Scientist: The target is a bacterial L-ornithine N(alpha)-acyltransferase: MPSFAPAPYNRFSKTLPLLKSGNLEARLAQSEEDLKAAQILRYEVFYEECGAQPDETTALLKRDVALIDDFCDVLLVIDHAHNKIVGTYRFMLREGAERYGSYFTTTEFEVSKLMAYPGQIMELSRSCVHKDYRTKPTMQLLWRGIGAYTQLNQIALFFGCASFIGTDVSKYRQALAYLYHYHLAPPELRAQALPRSYQEMDLIPKSEVDKKEAMRQLPPLVKGYMRAGGFVGKGAFIDPDFNSIDVCIIVKRDTVTARYSQRYSDPRLGEDF

The starting design is a 75-residue minibinder: MSSFYYSDSDDPEVREVIATDAALYVRAMEVAKSLEDLERLFAEVRRERRERDARATPDQRRRYEEARQGFFIFK

The predicted pose of the binder on its target:
């Protein structure tokens, strides 16, 4: 049942420290105009560039409008030289999800175990970068924004839907089996793909997984999250409208027992933990 | 249909650079104890990127530019 006149989430109340690189700035959206600009960028990237299929309203507005946005904090990267938004992320905390009634992830995954995790959790969604800014420090600023947000809100766990391109599971058998056998979340953290489009990931016996081939099949960012000790939920979700096979990525912060060693600079450091 | 949610490149070295940078940023977020600590850790990641790029051959540098051209992960 959709919410009727829910108490508003104060989506423009938070600020980040100053995060700049040249003419670029990362900050949270502070106004309706900021949010609209993010929605326009999302439309340009997801629908015009990447070919996702908009519904009739989205196509008419040429904005990726979503009611859920009113219950999130939206990160922006702004090019002040051209007065334009060139990068964005959407963050949803527990309060936002309670007021809206769900996370975005619940359209594809059952997440009650994630919701039960102690402390603050954060859903990540709707990340995109303007095509002309992918060779600029935009990505570094997005990381800095995510990082600052996680510290200021004391995020203990974050999660989101990550995609393989296409719906042909046979192209990704090794990667999916690898994720299942080596990175499946423990039962108390295990999101699960919804039955209506559930895709089994246990496609190859563990002893037969070819890790080199799995690494070639994994989207590079998923590989990065896994190297940092990330988990995946059980099952994948096939989304024909977005032409994707989706997995739920889950990352714990454990600042109590974590050590930042001199080996931290090694990209394979996550494997030590 | 256009690529969505990650790098266009099939080049294994480009894909490895993307994975490496992401792993370092995510690990920094996992272990940082404060905002100041996080910024220090992120500055170290940026320094390592600059050092890698400074040691790069012309071909590697061209590939690293490709690694920056388009990726995102969360739907």

Where does it sit?

Colleague: All structures and outcomes here are computed predictions rather than measurements. The binder's first two helices lie against target helices around Trp143 and Pro220. Its tail reaches the target's strands, where binder Phe74 meets Leu124 and binder Lys75 pairs with Glu108, Asp239 and Asp246.

Scientist: Are the binder replacements Ala19Leu and Phe42Met tolerated together without loss of affinity?

Colleague: Ala19 rests against target Pro220 and Lys223, and Phe42 against target Trp143 and Arg144. No, predicted affinity falls sharply, so the starting design remains the running best. No reliable pose emerges. Leucine may crowd a tight spot, or methionine may poorly replace the aromatic ring.

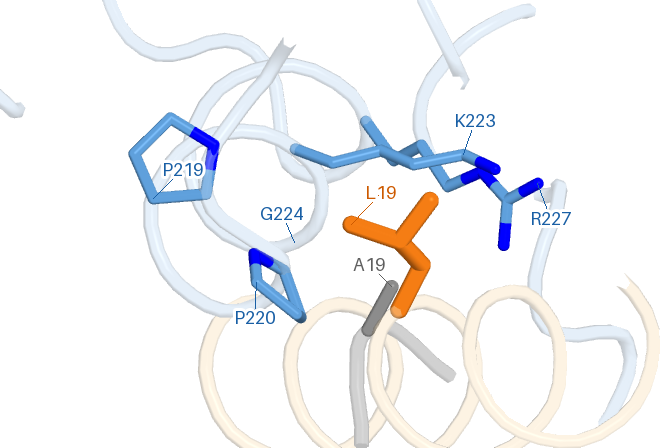
Ala19Leu near target Pro220 and Lys223, with the old side chain gray, the new one orange and target residues blue. Throughout, dashed lines are the polar contacts of just the one model drawn; the text counts only contacts that most of the models share.

Scientist: Could you tell me whether Leu38Ile with Glu39Val makes this a weaker binder?

Colleague: Leu38 touches target Gly147 and Gln151, while Glu39 forms a salt bridge with target Arg144. Yes, it is predicted to be much weaker, and is dropped. Its placement is uncertain, but valine cannot pair with arginine, which may explain the loss.

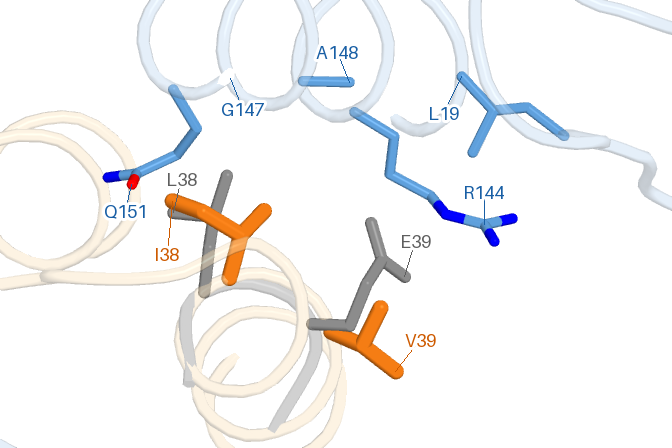
Leu38Ile and Glu39Val near target Arg144, Gly147 and Gln151.

Scientist: Does Glu30Arg with Arg49Gln favour binding or disfavour it?

Colleague: Glu30 lies against target Val251, and Arg49 grazes target Gln140. The pair favours predicted binding, and this design becomes the running best. Arg30 keeps the Val251 contact, hydrogen-bonds to the target backbone at Ala228, Lys252 and Asp254, and forms a salt bridge with that aspartate. Gln49 hydrogen-bonds to Gln140, and binder Asp53 pairs with target Lys136. Better charge matching probably helps, though neither replacement can be credited alone.

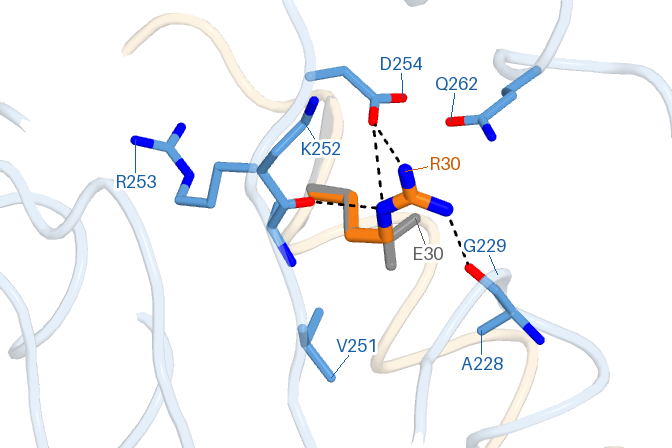
Glu30Arg near target Ala228, Lys252 and Asp254.

Scientist: On that background, are Ser7Asp and Asp8Ala tolerated without losing affinity?

Colleague: Neither loop residue holds a lasting target contact. Yes, predicted affinity is about unchanged, and the running best stands. Asp7 only brushes target Ile165 and Ala8 stays free, so these side chains probably contribute little.

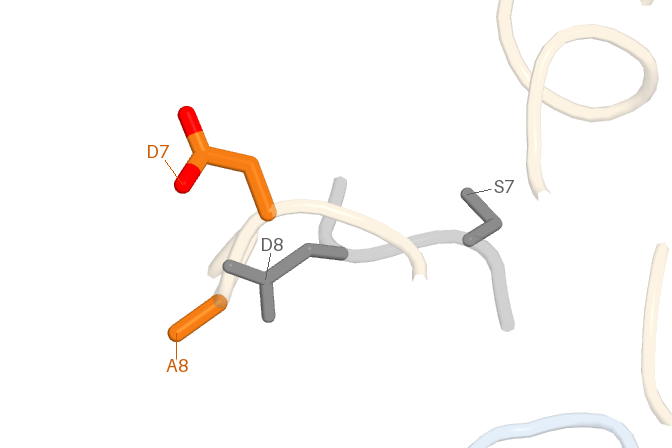
Ser7Asp and Asp8Ala, with no target residue close enough to draw.

Scientist: I wonder whether Ala23Ser with Glu44Arg weakens binding.

Colleague: Ala23 sits against target Gly224 and Arg227, while Glu44 has no regular target partner. Modelled binding is no weaker, just equivalent, and neither is kept. Serine makes the same contacts, probably because it is nearly as small, and Arg44 remains unengaged.

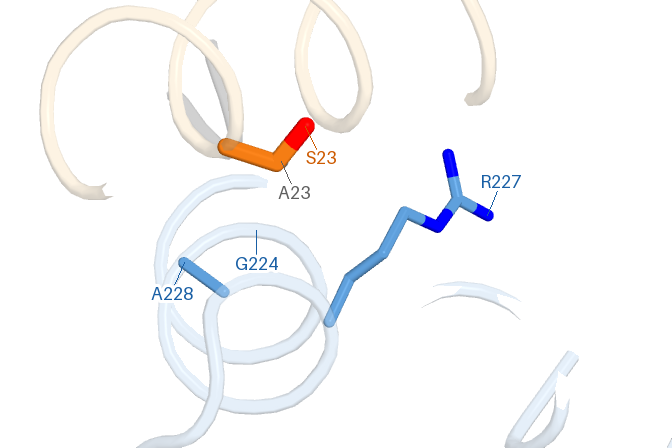
Ala23Ser near target Gly224 and Arg227.

Scientist: Do Tyr6Ile and Tyr25Lys favour binding or disfavour it?

Colleague: Tyr6 touches target Ile165, Pro219 and Pro220, and Tyr25 leans on target Trp143. They disfavour it in the prediction, and are dropped. Ile6 only skims Pro220, binder Ile18 loses target Leu221, and Lys25 still meets Trp143. Either aromatic ring may cover these nonpolar surfaces better than its replacement.

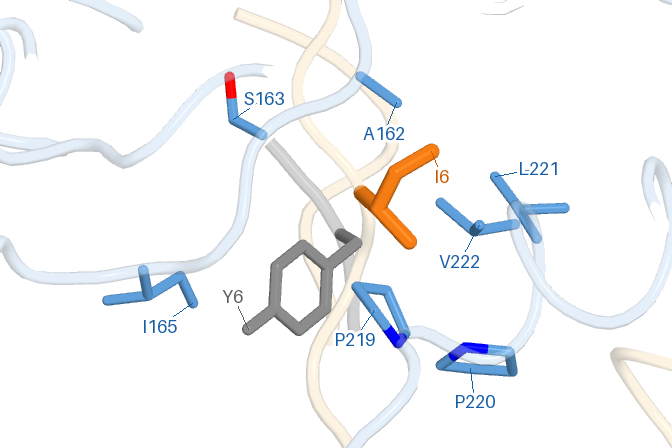
Tyr6Ile near target Ile165, Pro219 and Pro220.

Scientist: Can the binder take Ala19His and Arg30Tyr without losing affinity?

Colleague: Ala19 nestles against target Pro220 and Lys223, while Arg30 bonds to the target's backbone and Asp254. No, computed affinity drops, so the running best holds. The binder shifts, with His19 grazing target Arg227 and Tyr30 meeting target Thr150, Phe158, Arg253 and Val256. Bulk at position 19 may be unwelcome, as suspected with leucine, but arginine's lost bonds could also matter.

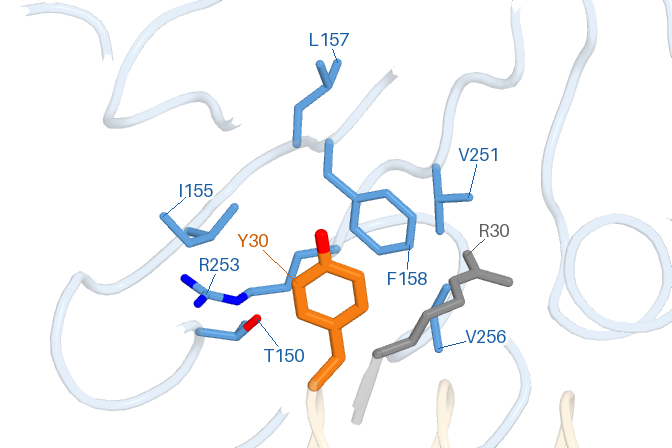
Arg30Tyr near target Thr150, Phe158, Arg253 and Val256.

Scientist: Might you tell me whether Leu38Ile with Phe71Trp gives a weaker binder?

Colleague: Leu38 contacts target Gly147 and Gln151, and Phe71 currently contacts target Val129 and Arg134. It is expected to be about equivalent, and is not adopted. Both new residues retain those partners, and Trp71 adds target Val45. Isoleucine's acceptance here suggests Glu39Val drives the earlier loss, although the backgrounds differ.

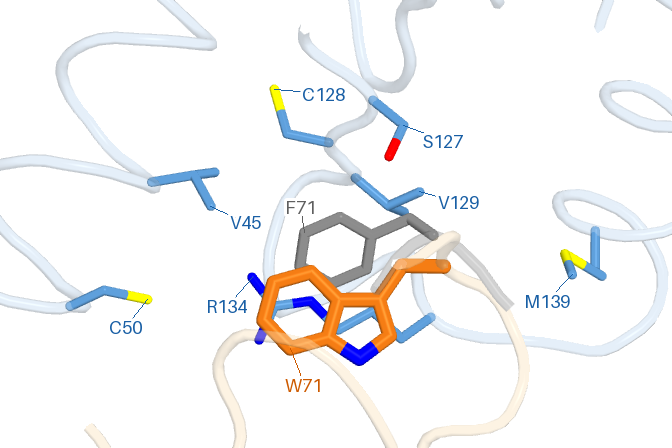
Phe71Trp near target Val45, Val129 and Arg134.

Scientist: Is binding favoured or disfavoured by Tyr5Leu with Arg27Met?

Colleague: Tyr5 rests on target Phe242, and Arg27 just reaches target Arg227 and Ala228. Neither, it seems from the prediction, so the running best stays. Leu5 makes only glancing contacts, while Met27 settles against target Ala228 and Tyr260. The effects may be small or may cancel.

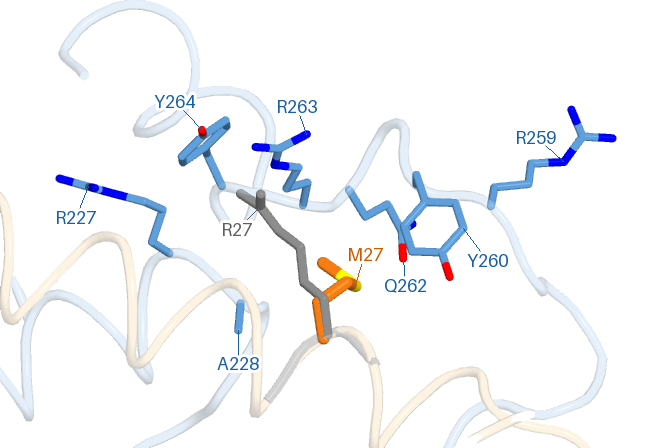
Arg27Met near target Ala228 and Tyr260.

Scientist: Are Ala67Gly and Ile73Gly tolerated with affinity intact?

Colleague: Ala67 has no persistent target contact, while Ile73 touches target Leu221 and Tyr225. Yes, and predicted affinity even improves, making this the running best. Gly67 remains free, and Gly73 only brushes target Tyr89, Ser127 and Leu221. Binder Phe74 gains a backbone hydrogen bond to Tyr89, and binder Ser2 and Arg68 reach target Gly51 and Thr135, respectively, though binder Tyr6 and Ile18 lose contacts. Glycine's flexibility may let the tail settle better, but the two replacements are not separated.

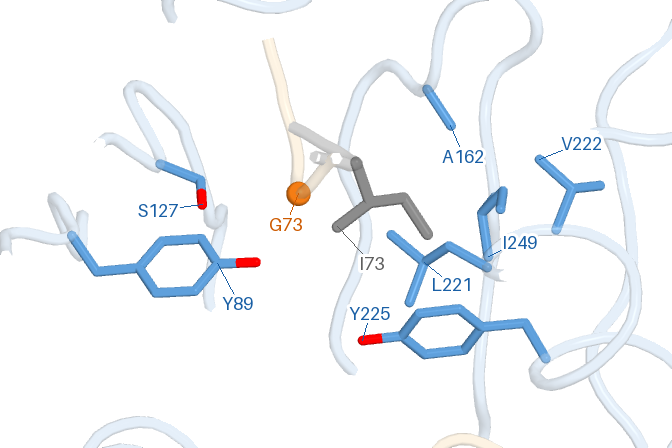
Ile73Gly near target Tyr89, Leu221 and Tyr225.

Scientist: I was wondering whether adding Ala23Val and Leu35Ile makes it weaker.

Colleague: Ala23 faces target Gly224 and Arg227, and Leu35 touches target Pro17, Ala148 and Gln151. Yes, much weaker in the prediction, so both are discarded. Val23 keeps its partners, while Ile35 loses Ala148. The contact changes hardly explain so large a drop. Both new side chains branch near the backbone, which may suit these closely packed helices poorly.

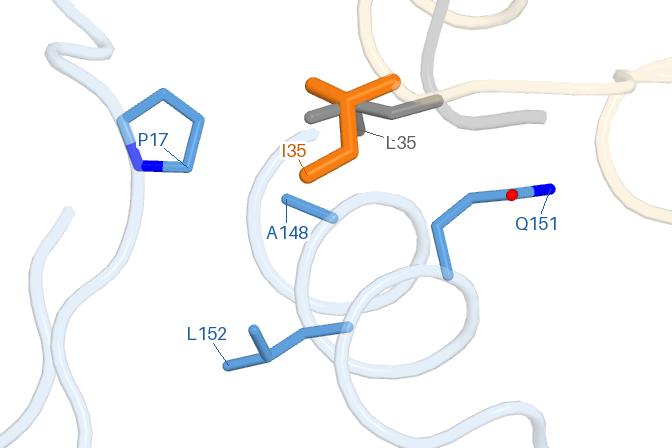
Leu35Ile near target Pro17, Ala148 and Gln151.

Scientist: Does Arg27Met with Arg30Ala favour binding or work against it?

Colleague: Arg27 lightly contacts target Arg227, Ala228 and Phe273, while Arg30 hydrogen-bonds to the target backbone at Ala228 and Lys252. The pair disfavours modelled binding and is not kept. The binder moves, bringing Met27 against target residues including Val256 and Tyr260, and Ala30 against Val256. Since Arg27Met appears harmless in an earlier design, losing Arg30's bonds is the likelier cause.

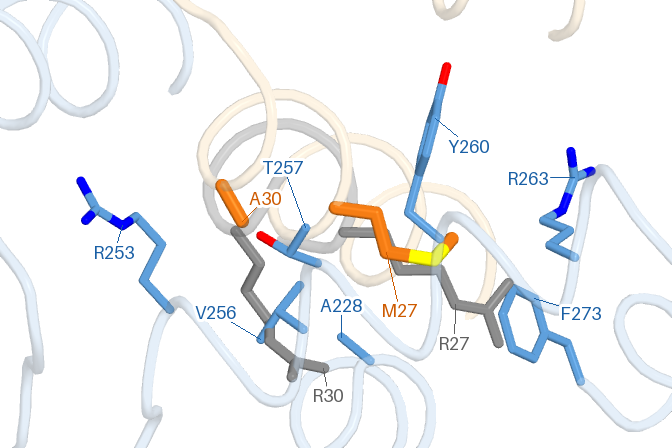
Arg30Ala and Arg27Met near target Ala228, Val256 and Tyr260.

Scientist: Are Ser2His and Met29Phe accepted without loss of affinity?

Colleague: Ser2 hydrogen-bonds to the backbone of target Gly51, and Met29 lies among target Trp143, Ile146, Gly147 and Phe158. No, predicted affinity declines, leaving the running best unchanged. His2 forms a backbone bond with target Cys50 instead, Phe29 keeps methionine's partners, and binder Phe74 loses its bond to target Tyr89. A rigid ring may fit less well than methionine, but either replacement could be responsible.

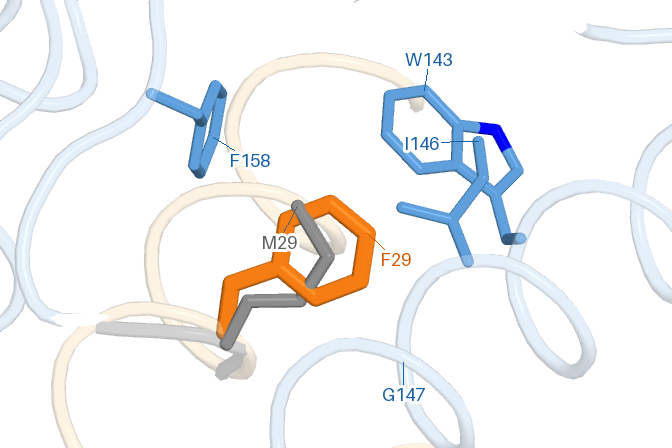
Met29Phe near target Trp143, Ile146, Gly147 and Phe158.

Scientist: Could you say whether Arg15Ile with Tyr25Leu weakens the binder?

Colleague: Arg15 touches target Pro220 and hydrogen-bonds to the target backbone at Arg216 and Leu218, while Tyr25 rests on target Trp143. Yes, computed binding is far weaker, and the design is dropped. Ile15 and Leu25 keep the nonpolar contacts, but isoleucine cannot supply arginine's hydrogen bonds. That probably matters, although both designs lacking Tyr25 fare worse, so its ring may count too.

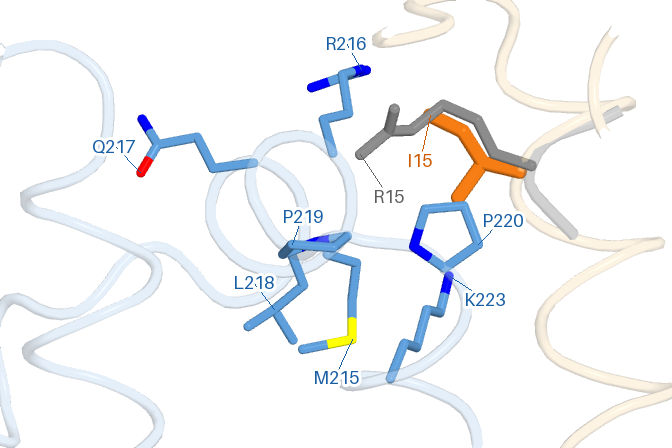
Arg15Ile near target Arg216, Leu218 and Pro220.

Scientist: Which design comes out best overall?

Colleague: The one carrying Glu30Arg, Arg49Gln, Ala67Gly and Ile73Gly, predicted to bind far better than the start: MSSFYYSDSDDPEVREVIATDAALYVRAMRVAKSLEDLERLFAEVRREQRERDARATPDQRRRYEEGRQGFFGFK

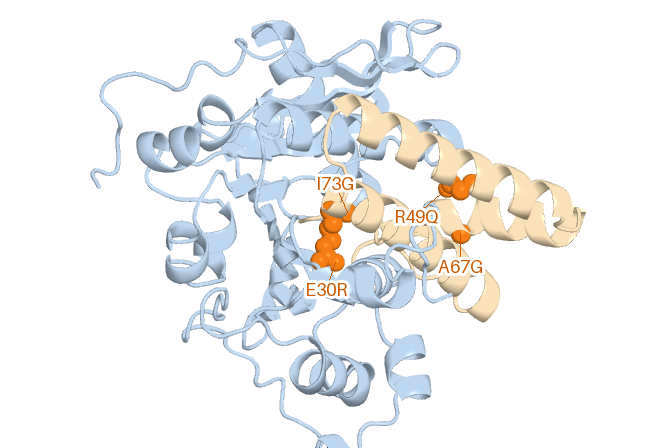
The final complex, with the target pale blue, the binder pale orange and side chains that differ from the start as orange spheres.

Scientist: What does this target want from a binder?

Colleague: The predictions favour arginines at binder positions 15 and 30 to bond with the target backbone, an acid at 39 opposite target Arg144, and glutamine at 49 beside target Gln140. Around target Trp143, they favour aromatic or nonpolar binder residues: Tyr25, Val26, Met29 and Phe42. The preferred tail has flexible Gly73 ahead of Phe74 and Lys75, which appear to anchor it in nonpolar and acidic pockets, although neither anchor is ever varied.

Because replacements come in pairs, individual preferences remain inferences. With that caution, the predictions favour keeping binder positions 19 and 23 small and 35 as leucine, and avoiding a ring at 29 or the loss of polar bonds at 15, 30 and 39.